Scientist: The target is a putative pterin-4-alpha-carbinolamine dehydratase from a Pseudonocardiales bacterium.

Target sequence: MSARDLATRSCKDCTPGAERLEDAQAAELHLQIDAAWERAADQVIRRVFTFSNFREPFALATQIALLAESQGHHPDLEVSWGKLTVTFTTHHAGGLTESDFVMAAKIDAFAPT

Starting nanobody, numbered sequentially along its chain: QVQLVESGGGLVQAGGSLRLSCAASGIIDSIKMMGWYRQAPGKERELVAGISARDGRTYYADSVKGRFTISRDNAKNTVYLQMNSLKPEDTAVYYCAAWLGVSLEDRYWGQGTQVTVSS

Folding the sequences together gives this model.
């Protein structure tokens, strides 16, 4: 059953109204995404991508934005010369939900190493 | 399908050590994480330690940090829980678990092994 891979899950399959994750649950999901994602106090997950130009972080941000629109779960994006910061949280839950980690896993599937 | 077989539980005096093993078989290439949970009588099952199949990062519950160590044998798809400085409150059934995906409901469980720590 391949539906168990975070990257293949739809965020729409992550039940709307899913409860804020407990710390242990967030820790489980954090182990399943790229180590470059940081989880601060279990309220957000954030990843910083670095580049040597402006074009690449902008292009990656655009790709992430289109993904987020298709999935209905959106990050905060900060683009600057040589840098993209991507931050997820679920505001209506007051913290992290499965949707945040599903989005991170989908980004891991196409982001540069 | 993944099958998980735990071993290594038993009775031990407080301050003692035990090493639990969990061997995974079946469609093991899909495993994203393995971990150990425990359930004491009247309590919910709780995550004790986890290890990422991606990169070997580990997690420990605060109650076991510094005393328990999770590790994985790359060749055998076996995880271990080295439990040192055991306390009576560590008494529980310990379950191995494997995750094949993102859903919290996609966990596979072993049958559990009893750990009893006498004072």
């Amino acid at each position: 059953m391949s539906a168990r891979d975070l990257a293949t899950r739809s965020c729409k399959d992550c039940t709307p109204g899913a409860e804020r994750l407990e710390d242990a649950q967030a820790a489980e999901l954090h182990l399943q995404i790229d180590a470059a994602w940081e989880r601060a106090a279990d309220q957000v997950i954030r990843r910083v991508f670095t580049f040597s130009n402006f074009r690449e972080p902008f292009a990656l941000a655009t790709q992430i934005a289109l993904l987020a629109e298709s999935q209905g779960h959106h990050p905060d994006l900060e683009v600057s010369w040589g840098k993209l910061t991507v931050t997820f949280t679920t505001h209506h839950a007051g913290g992290l939900t499965e949707s945040d980690f599903v989005m991170a896993a989908k980004i891991d599937a196409f982001a540069p190493t | 399908q993944v099958q998980l077989v735990e071993s290594g539980g038993g009775l031990v005096q407080a301050g003692g050590s035990l090493r639990l093993s969990c061997a995974a078989s079946g469609i093991i290439d899909s495993i994203k994480m393995m971990g150990w949970y425990r359930q004491a009588p009247g309590k919910e099952r709780e995550l004790v330690a986890g290890i990422s199949a991606r990169d070997g990062r580990t997690y420990y519950a605060d109650s076991v940090k510094g005393r328990f160590t999770i590790s994985r044998d790359n060749a055998k798809n076996t995880v271990y829980l080295q439990m040192n400085s055991l306390k009576p409150e560590d008494t529980a059934v310990y379950y191995c678990a494997a995750w094949l995906g993102v859903s919290l409901e996609d966990r596979y469980w072993g049958q559990g092994t009893q750990v009893t720590v006498s004072s």

Every structure and effect on binding discussed here is a computer prediction rather than a measurement.

Can you tell me whether binding gets worse or better with the nanobody's R57S variant?

Colleague: Worse, the prediction says. In CDR2, R57 hydrogen-bonds to the backbone of target H30, L31 and I33 and rests against L31 and A35. The variant has no reliable pose, probably because serine is too short to reach those backbone carbonyls.

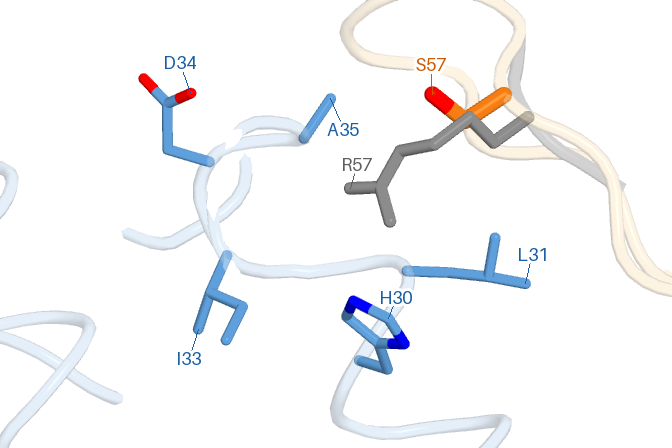
R57S beside target H30, L31, I33 and A35, with the old side chain gray, the new one orange and target residues blue. Only one of the repeated predictions is pictured each time, with dashes for its possible hydrogen bonds; the description keeps to bonds found in a majority of the models.

Scientist: Does the binder bind better with V102R?

Colleague: No, it is predicted to bind worse. The binder's V102, in CDR3, lies against the target's own V102. Arginine brings length and charge to that nonpolar contact, a plausible mismatch, though the variant's placement is uncertain.

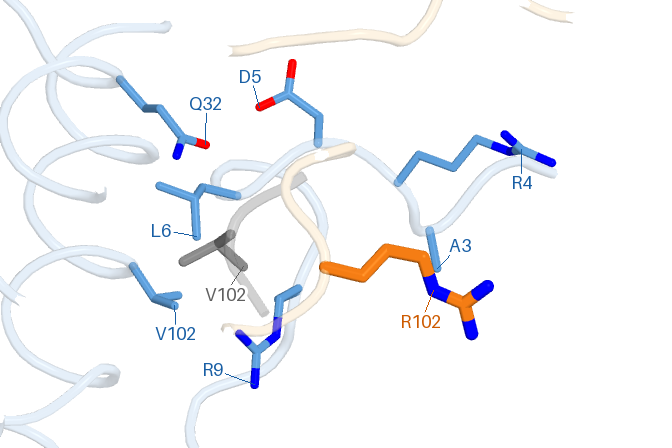
V102R with target residues including Q32 and V102.

Scientist: Might the G50R variant be expected to bind more poorly?

Colleague: Yes, poorer binding is expected. G50 in CDR2 only grazes target L31. There may be little room for a large side chain here, but no dependable pose emerges to confirm that.

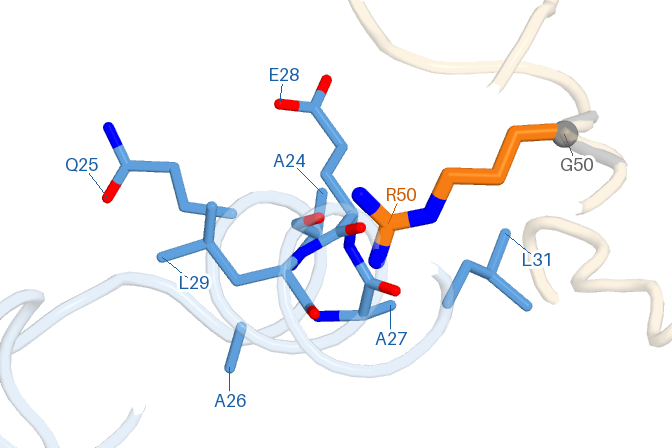
G50R laid onto the earlier design's pose, near target A27, E28 and L31.

Scientist: What is your verdict on I51M with D55S: a help, a hindrance or neither?

Colleague: A predicted hindrance. Both CDR2 residues are marginal to the interface, I51 brushing target L31 and D55 brushing target A35. The variant cannot be placed with confidence, and I cannot separate the two mutations' effects.

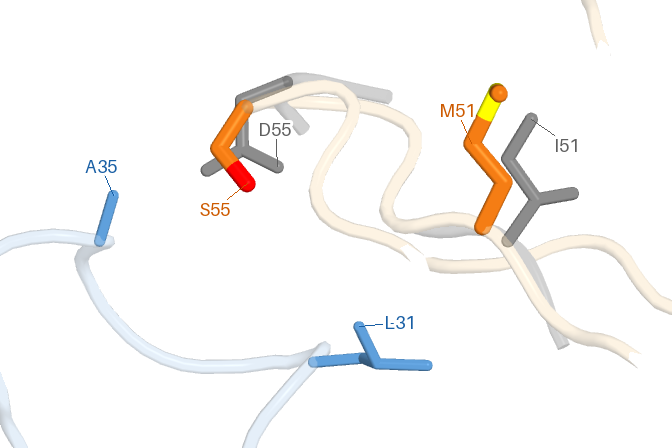
I51M and D55S with target L31 and A35.

Scientist: How does R107I compare with the best design so far?

Colleague: It underperforms in the prediction. R107 in CDR3 forms a salt bridge with target E28. Isoleucine cannot pair with a carboxylate, which may be why the variant finds no convincing pose.

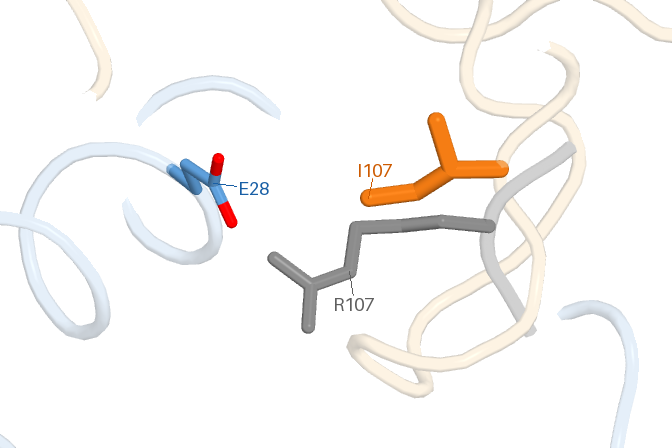
R107I with target E28.

Scientist: Is binding worse or better with D55L on its own?

Colleague: Most likely worse, and the modelled pose is unreliable. The binder's D55 hardly meets target A35, so its contacts do not explain the loss. Aspartate often stabilizes tight turns, and it may help shape CDR2.

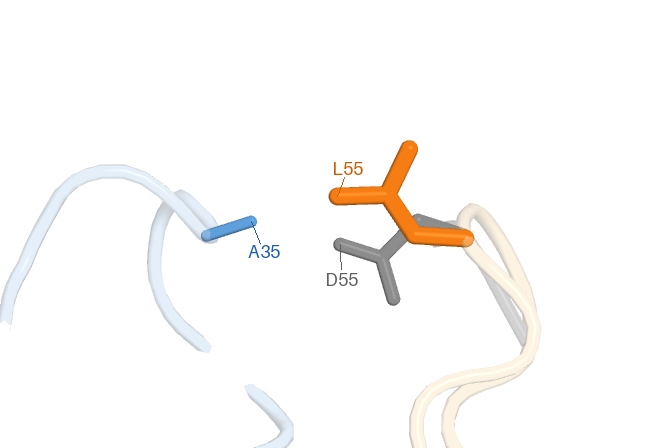
D55L laid onto the earlier design's pose, near target A35.

Scientist: Does G50S improve binding?

Colleague: No, weaker binding is predicted, again without a trustworthy pose. Even a small side chain fares poorly in place of the glycine beside target L31. Taken with G50R, this suggests that the binder needs either the space or the backbone freedom that glycine provides.

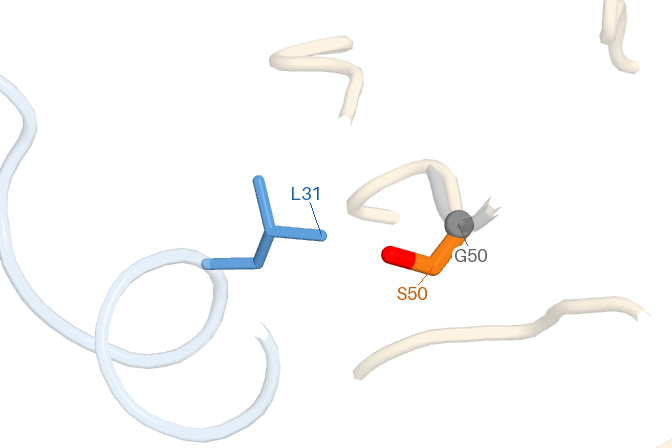
G50S laid onto the earlier design's pose, near target L31.

Scientist: Would you expect the D55Q variant to bind more poorly?

Colleague: Yes, poorer binding is expected, and its placement is doubtful. Glutamine is polar yet fails like leucine, so polarity alone seems insufficient. Aspartate's charge or short shape may matter more than its faint contact with target A35.

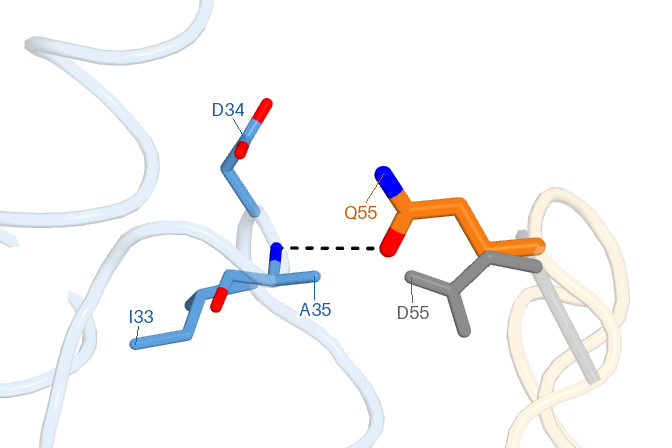
D55Q with target I33, D34 and A35.

Scientist: Is K32R a help, a hindrance or neither?

Colleague: A predicted help. K32 in CDR1 leans on target Q32. Arginine keeps that contact and adds a hydrogen bond to the same residue's backbone, probably because its guanidinium group offers more reach and more donors at the same charge. This becomes the best design so far.

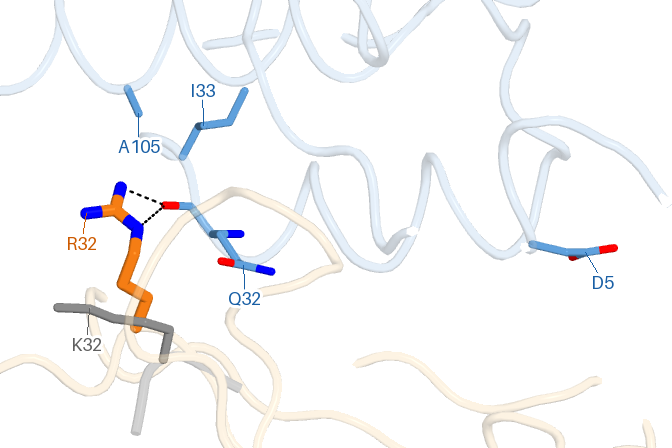
K32R with target residues including Q32, I33 and A105.

Scientist: How do R32G, Y59Q and V102Q together compare with that design?

Colleague: They are predicted to fall far short, with no credible pose. Glycine removes the arginine that bonds to target Q32. In CDR2, glutamine replaces the Y59 ring lying against target A27 and L31. The binder's V102, here touching target F101, V102 and A105, turns polar against a hydrophobic patch. Any of these could contribute.

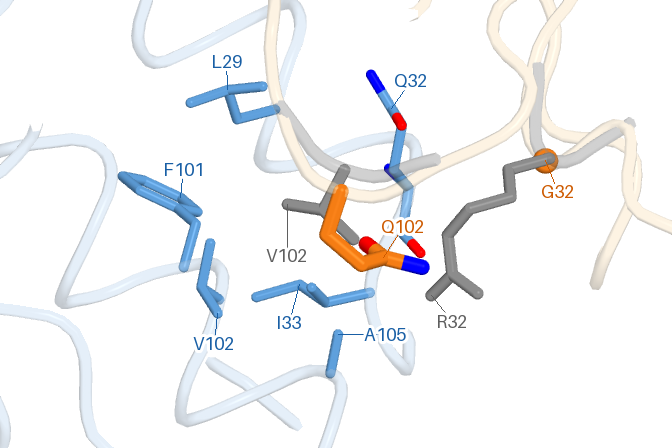
V102Q and R32G laid onto the earlier design's pose, with target Q32, F101, V102 and A105.

Scientist: Does binding get worse or better with R32V plus D55S?

Colleague: Much worse, by the prediction, and the pose is uncertain. Valine cannot supply R32's hydrogen bond to the backbone of target Q32. But the binder also loses D55, near target A35, where other replacements fare badly alone, so I cannot blame the valine by itself.

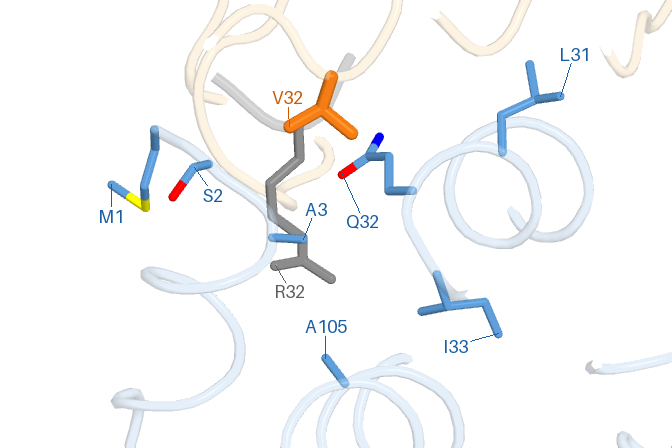
R32V with target residues including L31, Q32 and I33.

Scientist: Does the binder do better with R57E?

Colleague: No, it is predicted to bind far worse, and it has no dependable placement. In the best design so far, R57 donates hydrogen bonds to the backbone of target H30 and I33 while lying against L31 and A35. Glutamate cannot donate those bonds and would bring negative charge near target D34. Like serine, it points to a need for a long, positive donor.

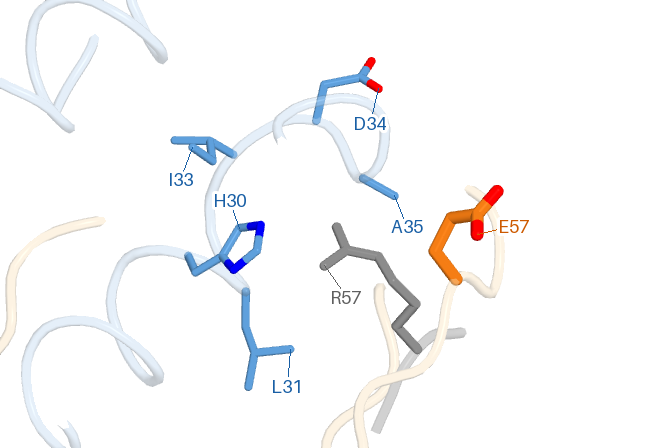
R57E with target H30, L31, I33, D34 and A35.

Scientist: Might M33S be expected to weaken binding?

Colleague: No; the prediction is for better binding. M33 in CDR1 nestles against target E28, L31 and Q32, whereas serine hydrogen-bonds to Q32. The binder's V102 also gains contact with target Q32, while its S52 stops packing against target L31. A smaller residue may let the loops settle more comfortably around the helix. The mutation is carried forward.

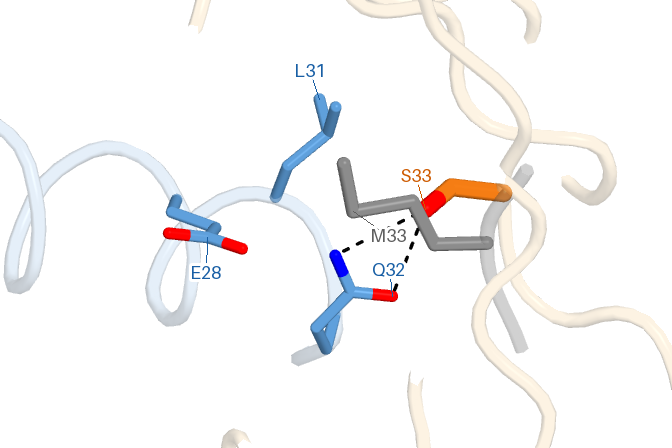
M33S with target E28, L31 and Q32.

Scientist: What is your verdict on S33G with Y59Q?

Colleague: A predicted help, and both are kept. Glycine gives up the hydrogen bond to target Q32 and makes no consistent contact, while Q59 touches target A27 and L31, where tyrosine has been reaching just A27. The binder's S52 now packs against target L31 and bonds to its backbone, and R54 rests on target D34, though the binder's V102 leaves target Q32.

Neither mutation can take sole credit. Still, serine's hydrogen bond is evidently dispensable, so small size may be what counts at binder position 33.

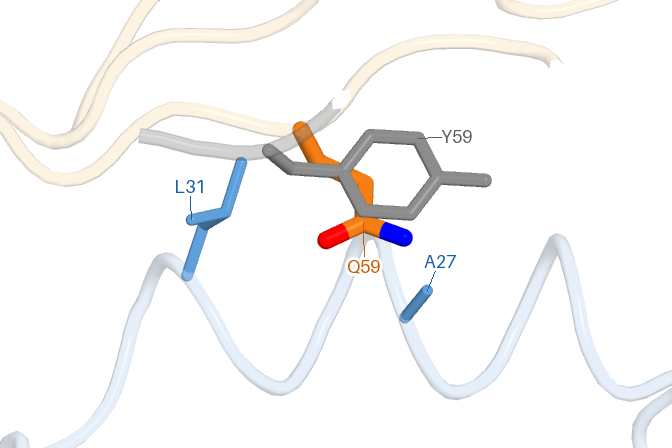
Y59Q with target A27 and L31.

Scientist: How does W99H measure up to the best design so far?

Colleague: It is predicted to underperform and is not kept. W99 in CDR3 spreads across target E28, L31 and Q32. Histidine still touches E28 and Q32 and adds a hydrogen bond to E28, but loses L31. Elsewhere, the binder's L104 gains contact with target E28, and R54 stops packing on target D34. The new bond apparently cannot make up for tryptophan's broad ring.

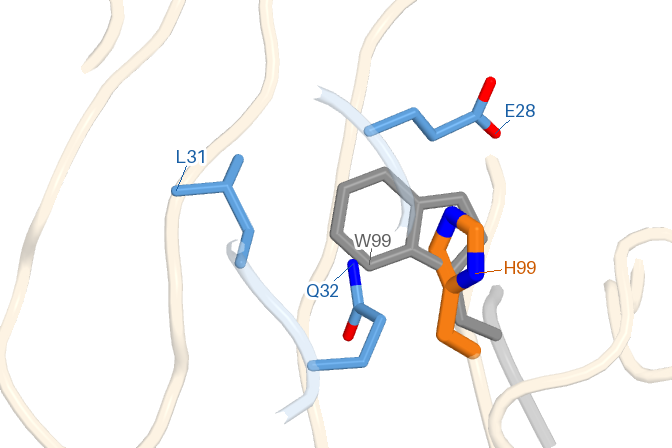
W99H with target E28, L31 and Q32.

Scientist: Is binding worse or better with Q59Y, V102I and L104K together?

Colleague: Better, in the prediction. The restored Y59 touches target A27 but not L31. In CDR3, I102 keeps valine's contacts with target F101 and V102 and extends to L29 and Q32, as suits a slightly larger hydrophobic side chain. K104 gives up leucine's packing on target Q25, L29 and E98 but retains the backbone hydrogen bond to E98.

The binder also loses Y37's packing on target E28 and S103's hydrogen bond to target E98. Isoleucine's wider reach is a plausible source of the gain, but no variant isolates it. All three mutations are kept.

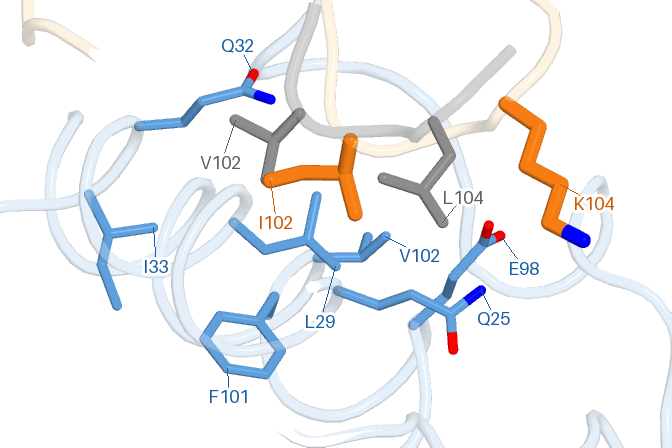
V102I and L104K with target Q25, L29, Q32, E98, F101 and V102.

Scientist: Which design is best overall?

Colleague: That one, which differs from the start by K32R, M33G, V102I and L104K. It is predicted to bind far better than the starting nanobody, with a confidently modelled interface.

Final sequence: QVQLVESGGGLVQAGGSLRLSCAASGIIDSIRGMGWYRQAPGKERELVAGISARDGRTYYADSVKGRFTISRDNAKNTVYLQMNSLKPEDTAVYYCAAWLGISKEDRYWGQGTQVTVSS

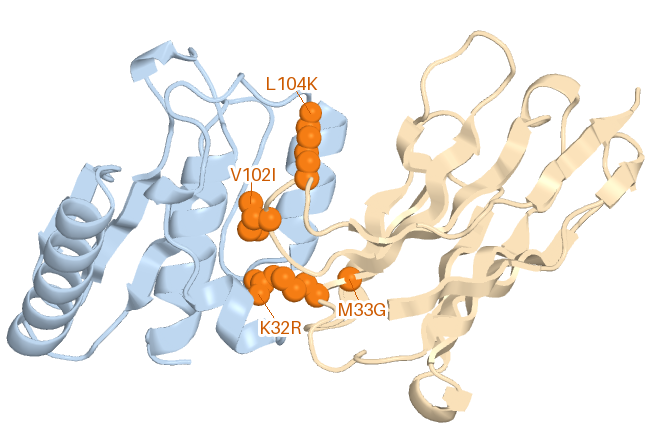
The whole final complex, with the target pale blue, the binder pale orange and side chains that differ from the start as orange spheres.

Scientist: So what does this target want from a binder?

Colleague: The predictions favor a binder that grips the helix around target E28, L31 and Q32 and the loop just after it. Arginines do much of the polar work: R32 bonds to the backbone of target Q32, R57 to that of H30 and I33, and R54 and R107 form salt bridges with target D34 and E28, respectively. Framework residues Y37 and L47 also meet target E28, while the binder's S52, G101 and K104 hydrogen-bond to target L31, Q32 and E98, in that order.

For packing, the predictions favor a broad aromatic at binder position 99 and a branched hydrophobic residue at 102, facing target L29, F101 and V102. Binder position 33 does best small, while 59 and 104 appear more tolerant, although they change only alongside other mutations.

They argue against removing the arginines at binder positions 32, 57 and 107, shrinking W99 or putting arginine at 102. They also favor leaving the binder's G50 and D55 alone, even though both scarcely reach the target.